# Mutations in an antibody Fv designed against an MbtH-like protein

The target is a bacterial MbtH-like domain-containing protein. The site considered here combines strands rich in aromatic and aliphatic residues, part of a helix, and several loop segments, including an acidic stretch near the N-terminus.

Target sequence: MGQDEQEDMTVYKVVVNHEEQYSIWPSYRENPLGWQDAGKTGLKEECLSYIKEVWTDMRPLSLRKWMAEQAEQADKTAAPC

Starting Fv: VH: QVQLQESGPGLVKPSETLSLTCTVSGFSVLLHFWHWVRQAPGKGLEWLGVISRLMLRSYNTPFTSRLTISVDTSKNQFSLKLSSVTAADTAVYYCAREDNSALDHWGQGTLVTVSS VL: EIVLTQSPDFQSVTPKEKVTITCRASQSVSSNLHWYQQKPDQSPKLLIKHASTLQSGIPSRFSGSGSGTDFTLTINSLEAEDAATYYCQQSWSSLFTFGQGTKLEIK

In silico complex, binder last:
């Protein structure tokens, strides 16, 4: 008799921000400020599965760039031998 | 059964930060959208904002500079911080779960008074 | 911002009568309009979702209708326990808004 374990039938869209972080949002609803469509729409689990597939490095883009710059700089300074 | 419970200080001094936590039981905070709504004494409901675990947040326009909503997955909680409070921020604060676009479960609410 | 305007603000009503509360949106919200009941000193409770779908556990005397900008909550044969404040709320926008509320009292 229960609605207690009923599956979420809301249609979502996958959205992405400028830091290449992903989320889901209801497909009928305007995107929040700073988020753009990522090209996937479907039920919750479909969208979450897509996110797992495409968002393999969860660090913000700015941090990834900063860490890459630090590693490159360390390689240059470690070369005097 | 899904249950939500607000907790935090009931009294906050002006200019300080109001901090509340909503503890979720019977359901994972990771699976839905989680909202804060407040109600000043004798007034209507005012939506504050929403968060999901996937870093998505949306805040009501007057609060964009003062409001932060966050999630602690290890404690199955989400939290509200409202900075630079004044007497106008005195209200009952509710946390709520969004399911199928509607707010289907609400906490019992906690009164926060901003006073010297 | 989508403004929701309820009518009336207040109504004193007799048990067994039919009560109608309206909610008008400043722009179309399609069917993304929900109704809540709040009794004194209690949390709001979801009554109707998506304009017309009755939430589980809510008495069938409650019903909702409308789409776009004009919505109605109806109580067919009011009971004393229905004395409360009623709010509409839209979820079409990324910024949720509530109506100002309609208070029903038993006369």
């Amino acid at each position: 008799m229960g609605q207690d374990e009923q599956e979420d039938m809301t249609v979502y869209k996958v959205v992405v921000n400028h830091e290449e972080q992903y989320s889901i949002w209801p497909s009928y609803r305007e995107n929040p400020l700073g988020w753009q469509d990522a090209g996937k729409t479907g039920l919750k689990e479909e969208c979450l599965s897509y996110i797992k597939e495409v968002w393999t490095d969860m660090r913000p883009l700015s941090l990834r760039k900063w860490m890459a710059e630090q590693a490159e700089q360390a390689d240059k300074t470690a070369a005097p031998c | 059964q899904v249950q939500l419970q607000e907790s935090g200080p009931g009294l906050v001094k002006p200019s300080e930060t109001l901090s509340l936590t909503c503890t979720v039981s019977g359901f994972s905070v990771l699976l839905h959208f989680w909202h804060w709504v407040r109600q000043a004494p004798g007034k209507g409901l005012e939506w504050l904002g929403v968060i999901s675990r996937l870093m998505l947040r949306s805040y009501n326009t007057p609060f964009t500079s003062r409001l932060t909503i966050s999630v602690d997955t290890s404690k199955n909680q989400f939290s509200l911080k409202l900075s630079s409070v004044t007497a106008a921020d005195t209200a009952v604060y509710y946390c709520a779960r969004e399911d199928n676009s509607a707010l289907d479960h609400w906490g019992q609410g906690t009164l926060v008074t901003v006073s010297s | 911002e989508i403004v929701l305007t309820q009518s009336p603000d207040f109504q004193s009503v007799t048990p067994k009568e039919k009560v109608t509360i309206t909610c008008r949106a400043s722009q179309s919200v399609s069917s993304n309009l929900h109704w809540y009941q709040q009794k004194p000193d209690q949390s709001p409770k979801l009554l109707i979702k998506h304009a017309s779908t009755l939430q589980s556990g809510i008495p069938s005397r409650f019903s909702g209708s409308g789409s776009g900008t004009d919505f109605t909550l109806t109580i067919n044969s009011l009971e004393a326990e229905d004395a409360a404040t009623y709010y509409c709320q839209q979820s079409w926008s990324s910024l949720f808004t509530f109506g100002q509320g309609t208070k029903l009292e038993i006369k």

All structures and changes in binding described here are computed predictions, not measurements. Residues are numbered sequentially along each chain rather than by an antibody scheme. Binder residues carry the prefix VH or VL, and unprefixed residues belong to the target. Each design is made from the current lead and compared with it, beginning with the starting Fv.

(1) Under VH S58I + VH E98Y + VL S94F, predicted binding to the target is worse. The mutations lie in CDR-H2, CDR-H3 and CDR-L3, respectively. Neither this design nor the starting Fv can be placed reliably on the target, so contacts cannot explain the result. The starting Fv remains the lead.

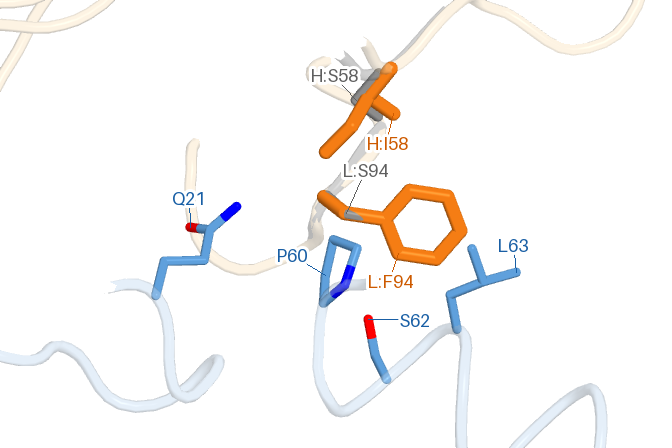
VL S94F and VH S58I near target Q21, P60, S62 and L63, with the previous binder overlaid on the new pose, old side chains in gray, new ones in orange and target residues in blue. In every panel, a dashed line is a polar contact in that particular model; some don't hold up in repeat predictions, and the text doesn't count them.

(2) Carrying VH M55V, the binder is predicted to bind far better than the current lead. A defined binding mode emerges, with the CDR-H2 valine resting against Q21 and W35. A short, branched side chain may fit this surface more readily than a long, flexible methionine, although the uncertain earlier pose prevents a direct comparison. VH M55V is carried forward.

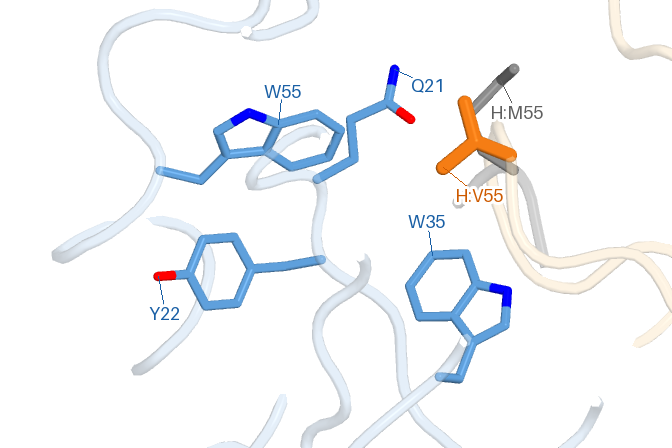
VH M55V with target Q21, Y22, W35 and W55.

(3) According to the model, VH E98L likely diminishes binding by a large margin. In the lead, this CDR-H3 glutamate forms a salt bridge with R29. Leucine is similar in size but cannot pair with the arginine, and the complex no longer has a dependable pose. The charge pair therefore appears to anchor the interface, and the glutamate is retained.

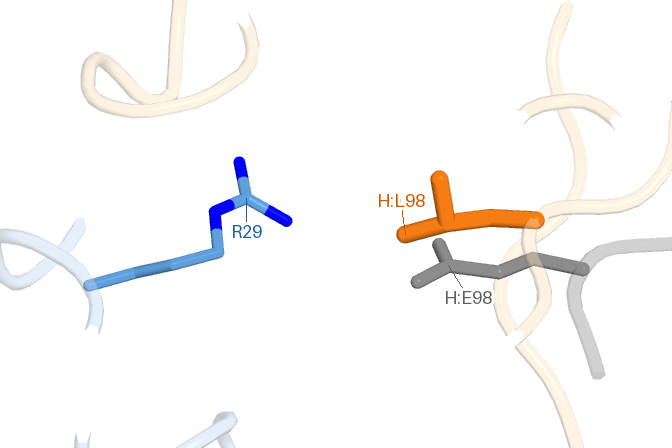
VH E98L with target R29.

(4) The computed effect of VH R53L + VH S58Y + VL W92V on binding is neutral. In CDR-H2, VH residue 53 moves its packing from L48 to I24, and VH Y58 reaches L33 as well as P32. In CDR-L3, tryptophan packing against Y28 gives way to a main-chain hydrogen bond with E30. Elsewhere, VH S101 meets Y28 and VL S94 meets P32, while VH V50 leaves W25 and VH S52 loses hydrogen bonds to S23 and I24. Gains and losses may cancel, and the lead is unchanged.

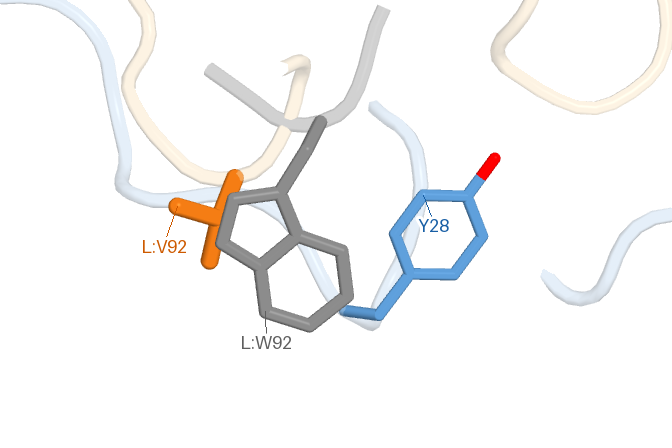
VL W92V with target Y28.

(5) The VH H32D variant engages the target about as strongly as the current lead in the model. The CDR-H1 histidine only grazes K44, whereas aspartate forms a salt bridge with it, and VH R53 gains contact with S23. However, the backbone hydrogen bonds from VH L31 to K44 and VH S52 to S23 disappear, as does VH V50 packing against W25. These losses, or the cost of desolvating the charges, may offset the new pair. The mutation is not kept.

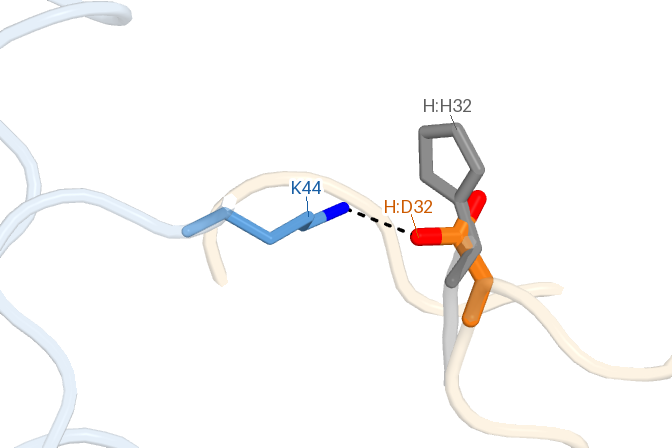
VH H32D with target K44.

(6) The expected effect of VH S58Y on affinity is detrimental. Tyrosine lies against P32, as serine does, and VH S52 loses its hydrogen bond to the I24 backbone. The larger ring may disturb CDR-H2 without finding a new partner. Design 4 loses the same bond, but its additional contacts may compensate. VH S58 is retained.

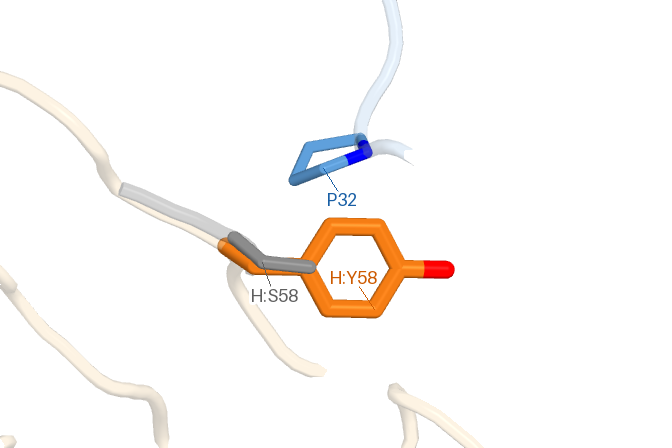
VH S58Y with target P32.

(7) Under VH L31Y + VH S52G + VL F96L, modelled binding is worse. VH Y31 keeps the backbone hydrogen bond to K44 and contacts D4, but VH G52 gives up the bonds to S23 and I24, and VL L96 scarcely reaches R29, against which phenylalanine packs. The Fv shifts, making new contacts with I51, Y28 and R29 while losing others with W25, P32 and Y28. This design alone cannot apportion the decline, and it is set aside.

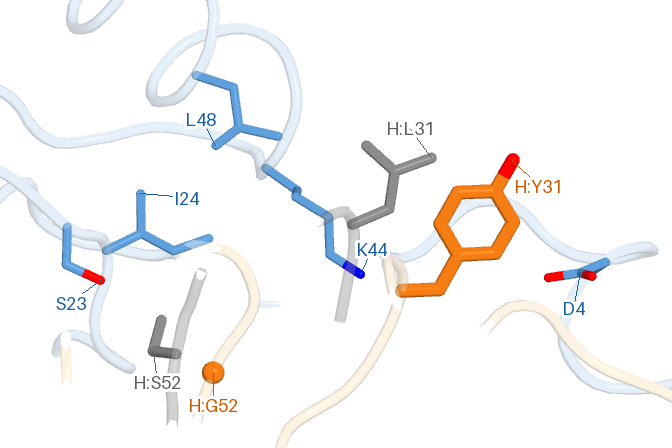
VH L31Y and VH S52G with target D4, S23, I24, K44 and L48.

(8) Carrying VH L31Y alone, the binder is predicted to bind better than the current lead. The CDR-H1 tyrosine preserves the backbone bond to K44, lies along K44, E45 and L48, and hydrogen-bonds to E45. Its ring and hydroxyl plausibly suit this partly nonpolar, partly charged surface. Contacts also form between VH F27 and E5, VH S52 and W25, and VL S91 and Y28. VH L31Y joins the lead, and the decline in design 7 probably reflects the other mutations or their combination with it.

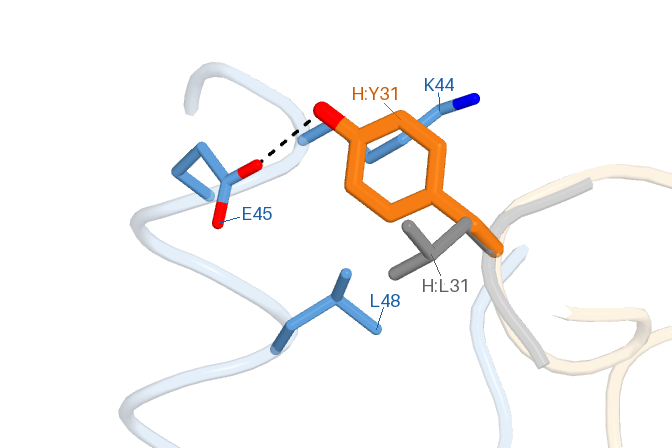
VH L31Y with target K44, E45 and L48.

(9) The model indicates that VH R57Y likely diminishes binding. Both side chains at this CDR-H2 position only brush P32, so local contacts do not explain the result. The effect may be indirect: VH Y31 loses its K44 packing and E45 hydrogen bond, and VH F27 leaves E5, although VH D99 gains a salt bridge with K44 and VH N100 meets D8. The arginine stays.

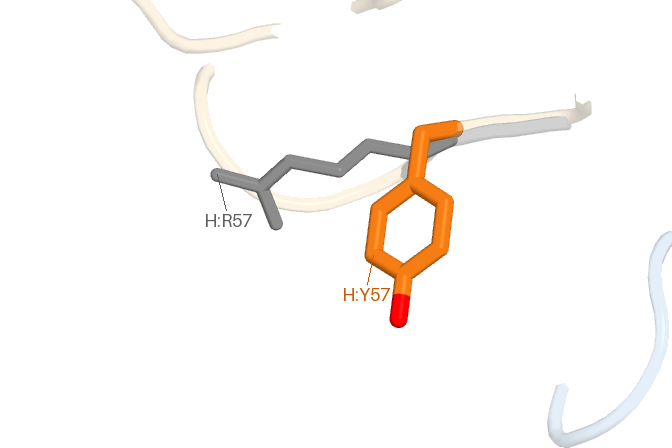
VH R57Y, with no target residue near enough to be drawn.

(10) The computed effect of VH S52F + VH L54G + VH D99Q on binding is favorable. VH F52 trades the serine's hydrogen bonds and W25 contact for nonpolar packing against I24 and L48, while VH G54 gives up contact with W55. In CDR-H3, VH D99 sits near the like charges of E5 and D8, whereas glutamine hydrogen-bonds to the Q6 backbone and rests against D8. VH N100 gains bonds to the E7 and M9 backbone, although packing at P26 and Q21, and between VH R53 and L48, is lost. Relief of repulsion and new hydrophobic packing are both plausible causes, but neither is isolated. All three mutations are carried forward.

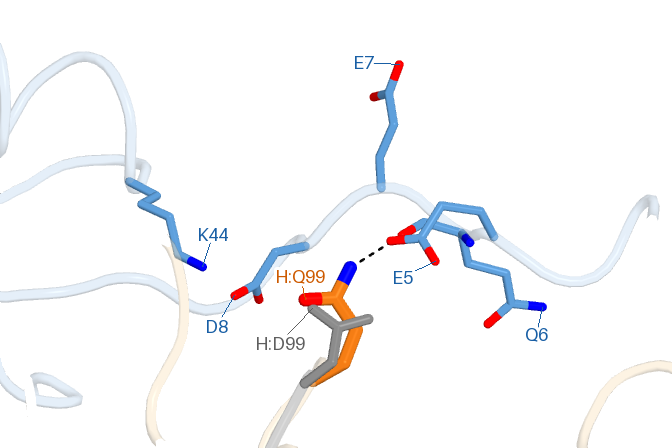
VH D99Q with target E5, Q6, E7, D8 and K44.

(11) The VH Q99F variant is predicted to engage the target about as strongly as the current lead. Phenylalanine lies across Q6, E7 and D8 but lacks the glutamine's hydrogen bond to Q6, and VH N100 loses its bond to E7. Broader packing may make up for these polar contacts. The lead keeps glutamine.

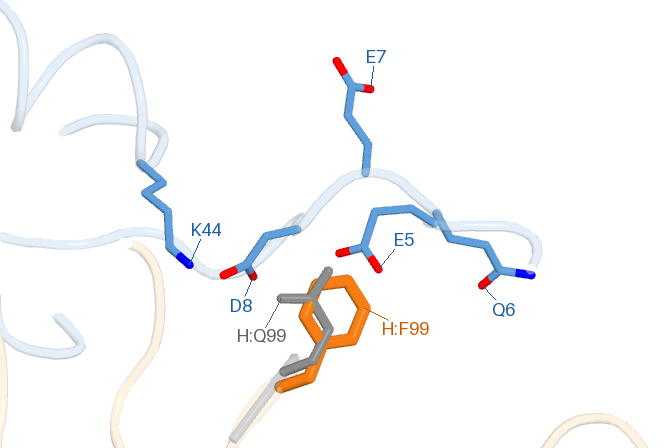
VH Q99F with target E5, Q6, E7, D8 and K44.

(12) For VH Q99N, no appreciable effect on affinity is expected. The shorter amide makes only marginal contact with E5, Q6 and D8, losing the Q6 hydrogen bond, and VH N100 no longer bonds to E7 or M9. These bonds thus seem to contribute little, and avoiding a negative charge at VH position 99 may matter more. The lead is unchanged.

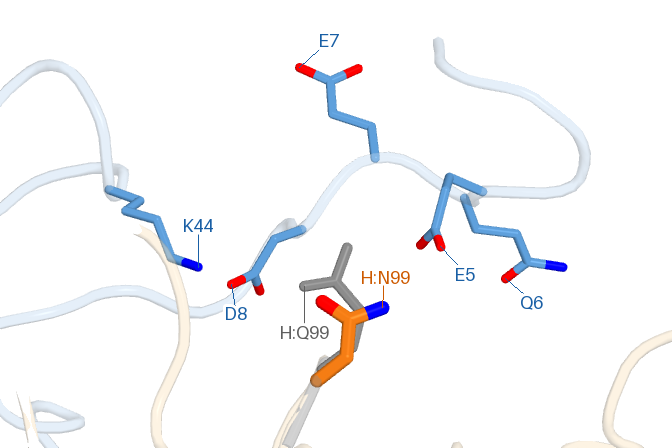
VH Q99N with target E5, Q6, E7, D8 and K44.

(13) Under VH F27R + VH F33G + VL S93Y, predicted binding is essentially unaffected. In CDR-H1, VH R27 replaces packing against E5 with a salt bridge, while VH G33 loses the ring's contacts with Y12, I24 and W25. VL residue 93 stays peripheral, near R29. VH F52 moves from L48 to W25, and VH R53 settles against S23 and L48. This repacking or the salt bridge may cover for the missing ring, so VH F33 is not shown to be dispensable on its own. None of the mutations is kept.

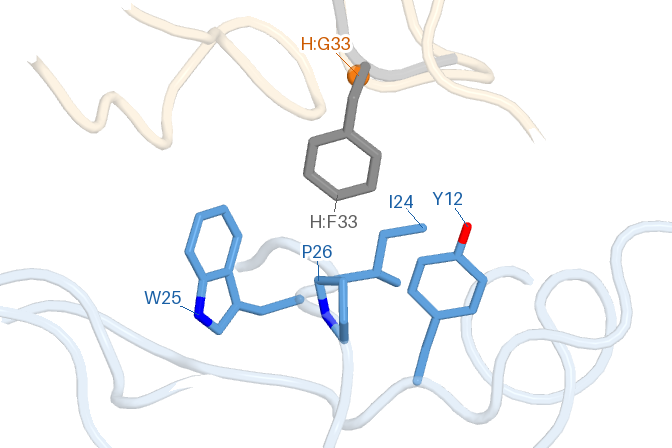
VH F33G with target Y12, I24, W25 and P26.

(14) Carrying VH Y31N, the binder is expected to bind much like the current lead. Asparagine maintains the backbone hydrogen bond to K44 but loses the packing against L48. Although tyrosine outperforms leucine in design 8, its ring appears unnecessary here, perhaps because VH F52 now also covers L48, or because either polar residue suits this charged surface. VH Y31 stays.

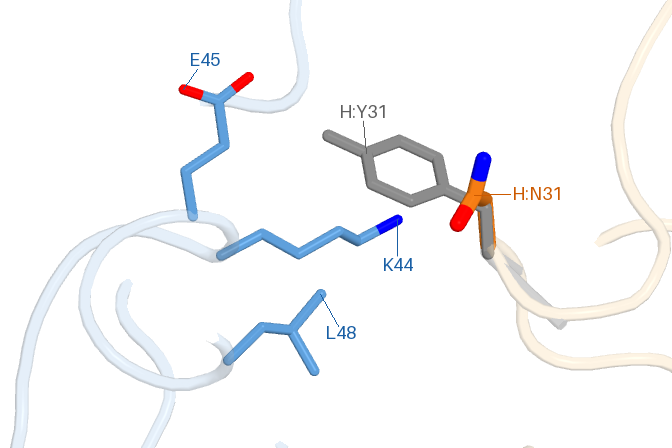
VH Y31N with target K44, E45 and L48.

(15) According to the model, VH S58I likely has no effect on binding. Isoleucine fits against W25 and P32, which serine only skims. VH V55 exchanges W35 for Q21 and W55, and VH R53 gains L48, but VH L56 leaves P32 and VH F33 leaves Y12. Packing seems to be redistributed without net benefit, and serine is retained.

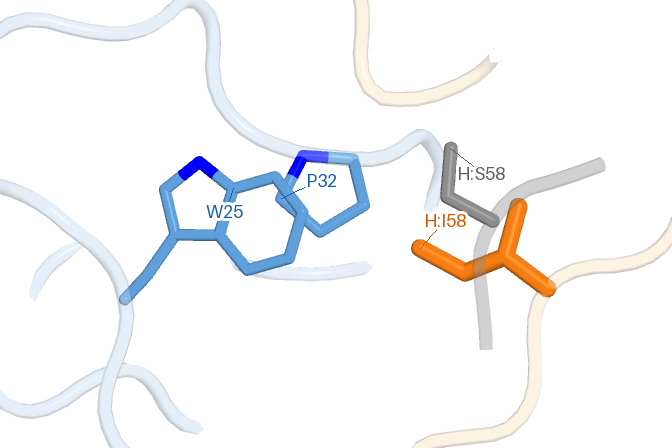
VH S58I with target W25 and P32.

(16) The computed effect of VH N100S on binding is negligible. The asparagine's hydrogen bonds to the E7 and M9 backbone give way to a serine bond with D8, and VH Q99 loses its D8 packing. The acidic segment again appears to accept alternative arrangements of CDR-H3. The mutation is not adopted.

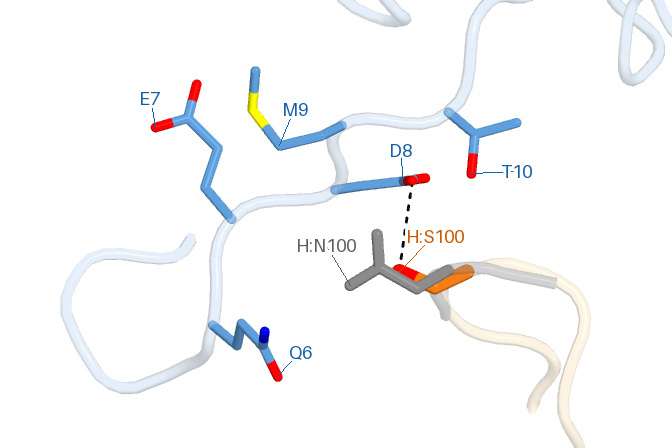
VH N100S with target Q6, E7, D8, M9 and T10.

(17) The VH F52M + VH R53L + VH Q99R variant engages the target about as strongly as the current lead in the model. VH M52 keeps I24 but releases L48, which VH L53 contacts along with S23. Nearby CDR-H2 residues add packing against Q21, W55 and P32. VH R99 keeps the Q6 backbone bond, loses the D8 contact and forms no salt bridge despite its acidic surroundings. The substitutions seem to offer a roughly equivalent interface, and the lead stands.

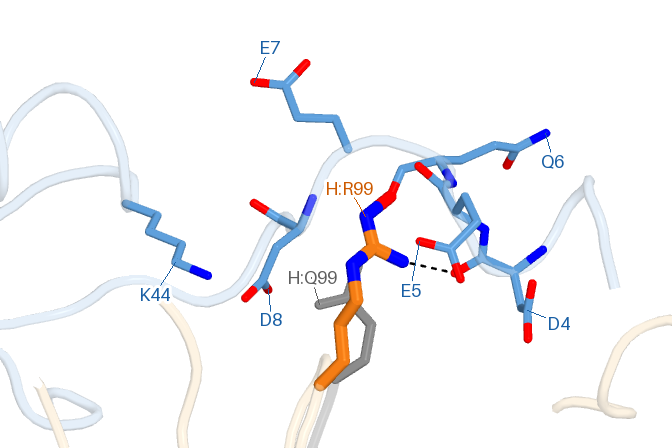
VH Q99R with target D4, E5, Q6, E7, D8 and K44.

The best design overall is design 10, which carries VH L31Y + VH S52F + VH L54G + VH M55V + VH D99Q. It is predicted to bind far better than the starting Fv, and its interface is modelled with confidence.

Final Fv: VH: QVQLQESGPGLVKPSETLSLTCTVSGFSVLYHFWHWVRQAPGKGLEWLGVIFRGVLRSYNTPFTSRLTISVDTSKNQFSLKLSSVTAADTAVYYCAREQNSALDHWGQGTLVTVSS VL: EIVLTQSPDFQSVTPKEKVTITCRASQSVSSNLHWYQQKPDQSPKLLIKHASTLQSGIPSRFSGSGSGTDFTLTINSLEAEDAATYYCQQSWSSLFTFGQGTKLEIK

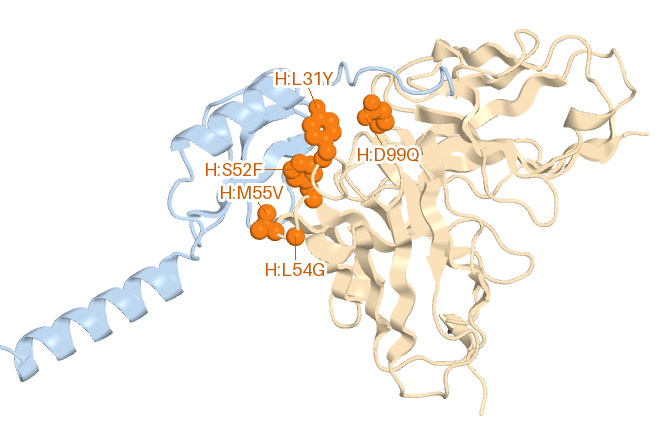
The whole final complex, with the target in pale blue, the binder in pale orange and side chains that differ from the start as orange spheres.

Against this target, the predictions most clearly favor a compact valine at VH position 55, beside W35, and a glutamate at VH position 98, paired with R29. Around these, VH F33, VH F52 and VH L56 cover the nonpolar surface formed by Y12, I24, W25, P32, W35 and L48. VL W92 and VL F96 supply aromatic packing at Y28 and R29, supported by hydrogen bonds from VL N32, VL S91 and VH S101. These supporting residues are not tested singly. At VH position 31, whose backbone bonds to K44, tyrosine is preferred to leucine, and asparagine serves about as well in the final background.

The acidic N-terminal segment pairs with VH R97 through E5 and accepts varied non-acidic side chains at VH position 99, along with asparagine or serine at VH position 100. The predictions argue against removing the charge partner of R29, placing methionine at VH position 55, introducing tyrosine alone at VH position 57 or 58 and, less certainly, leaving an acidic residue beside E5 and D8. An added salt bridge or extra packing need not improve predicted binding when existing contacts are lost in exchange.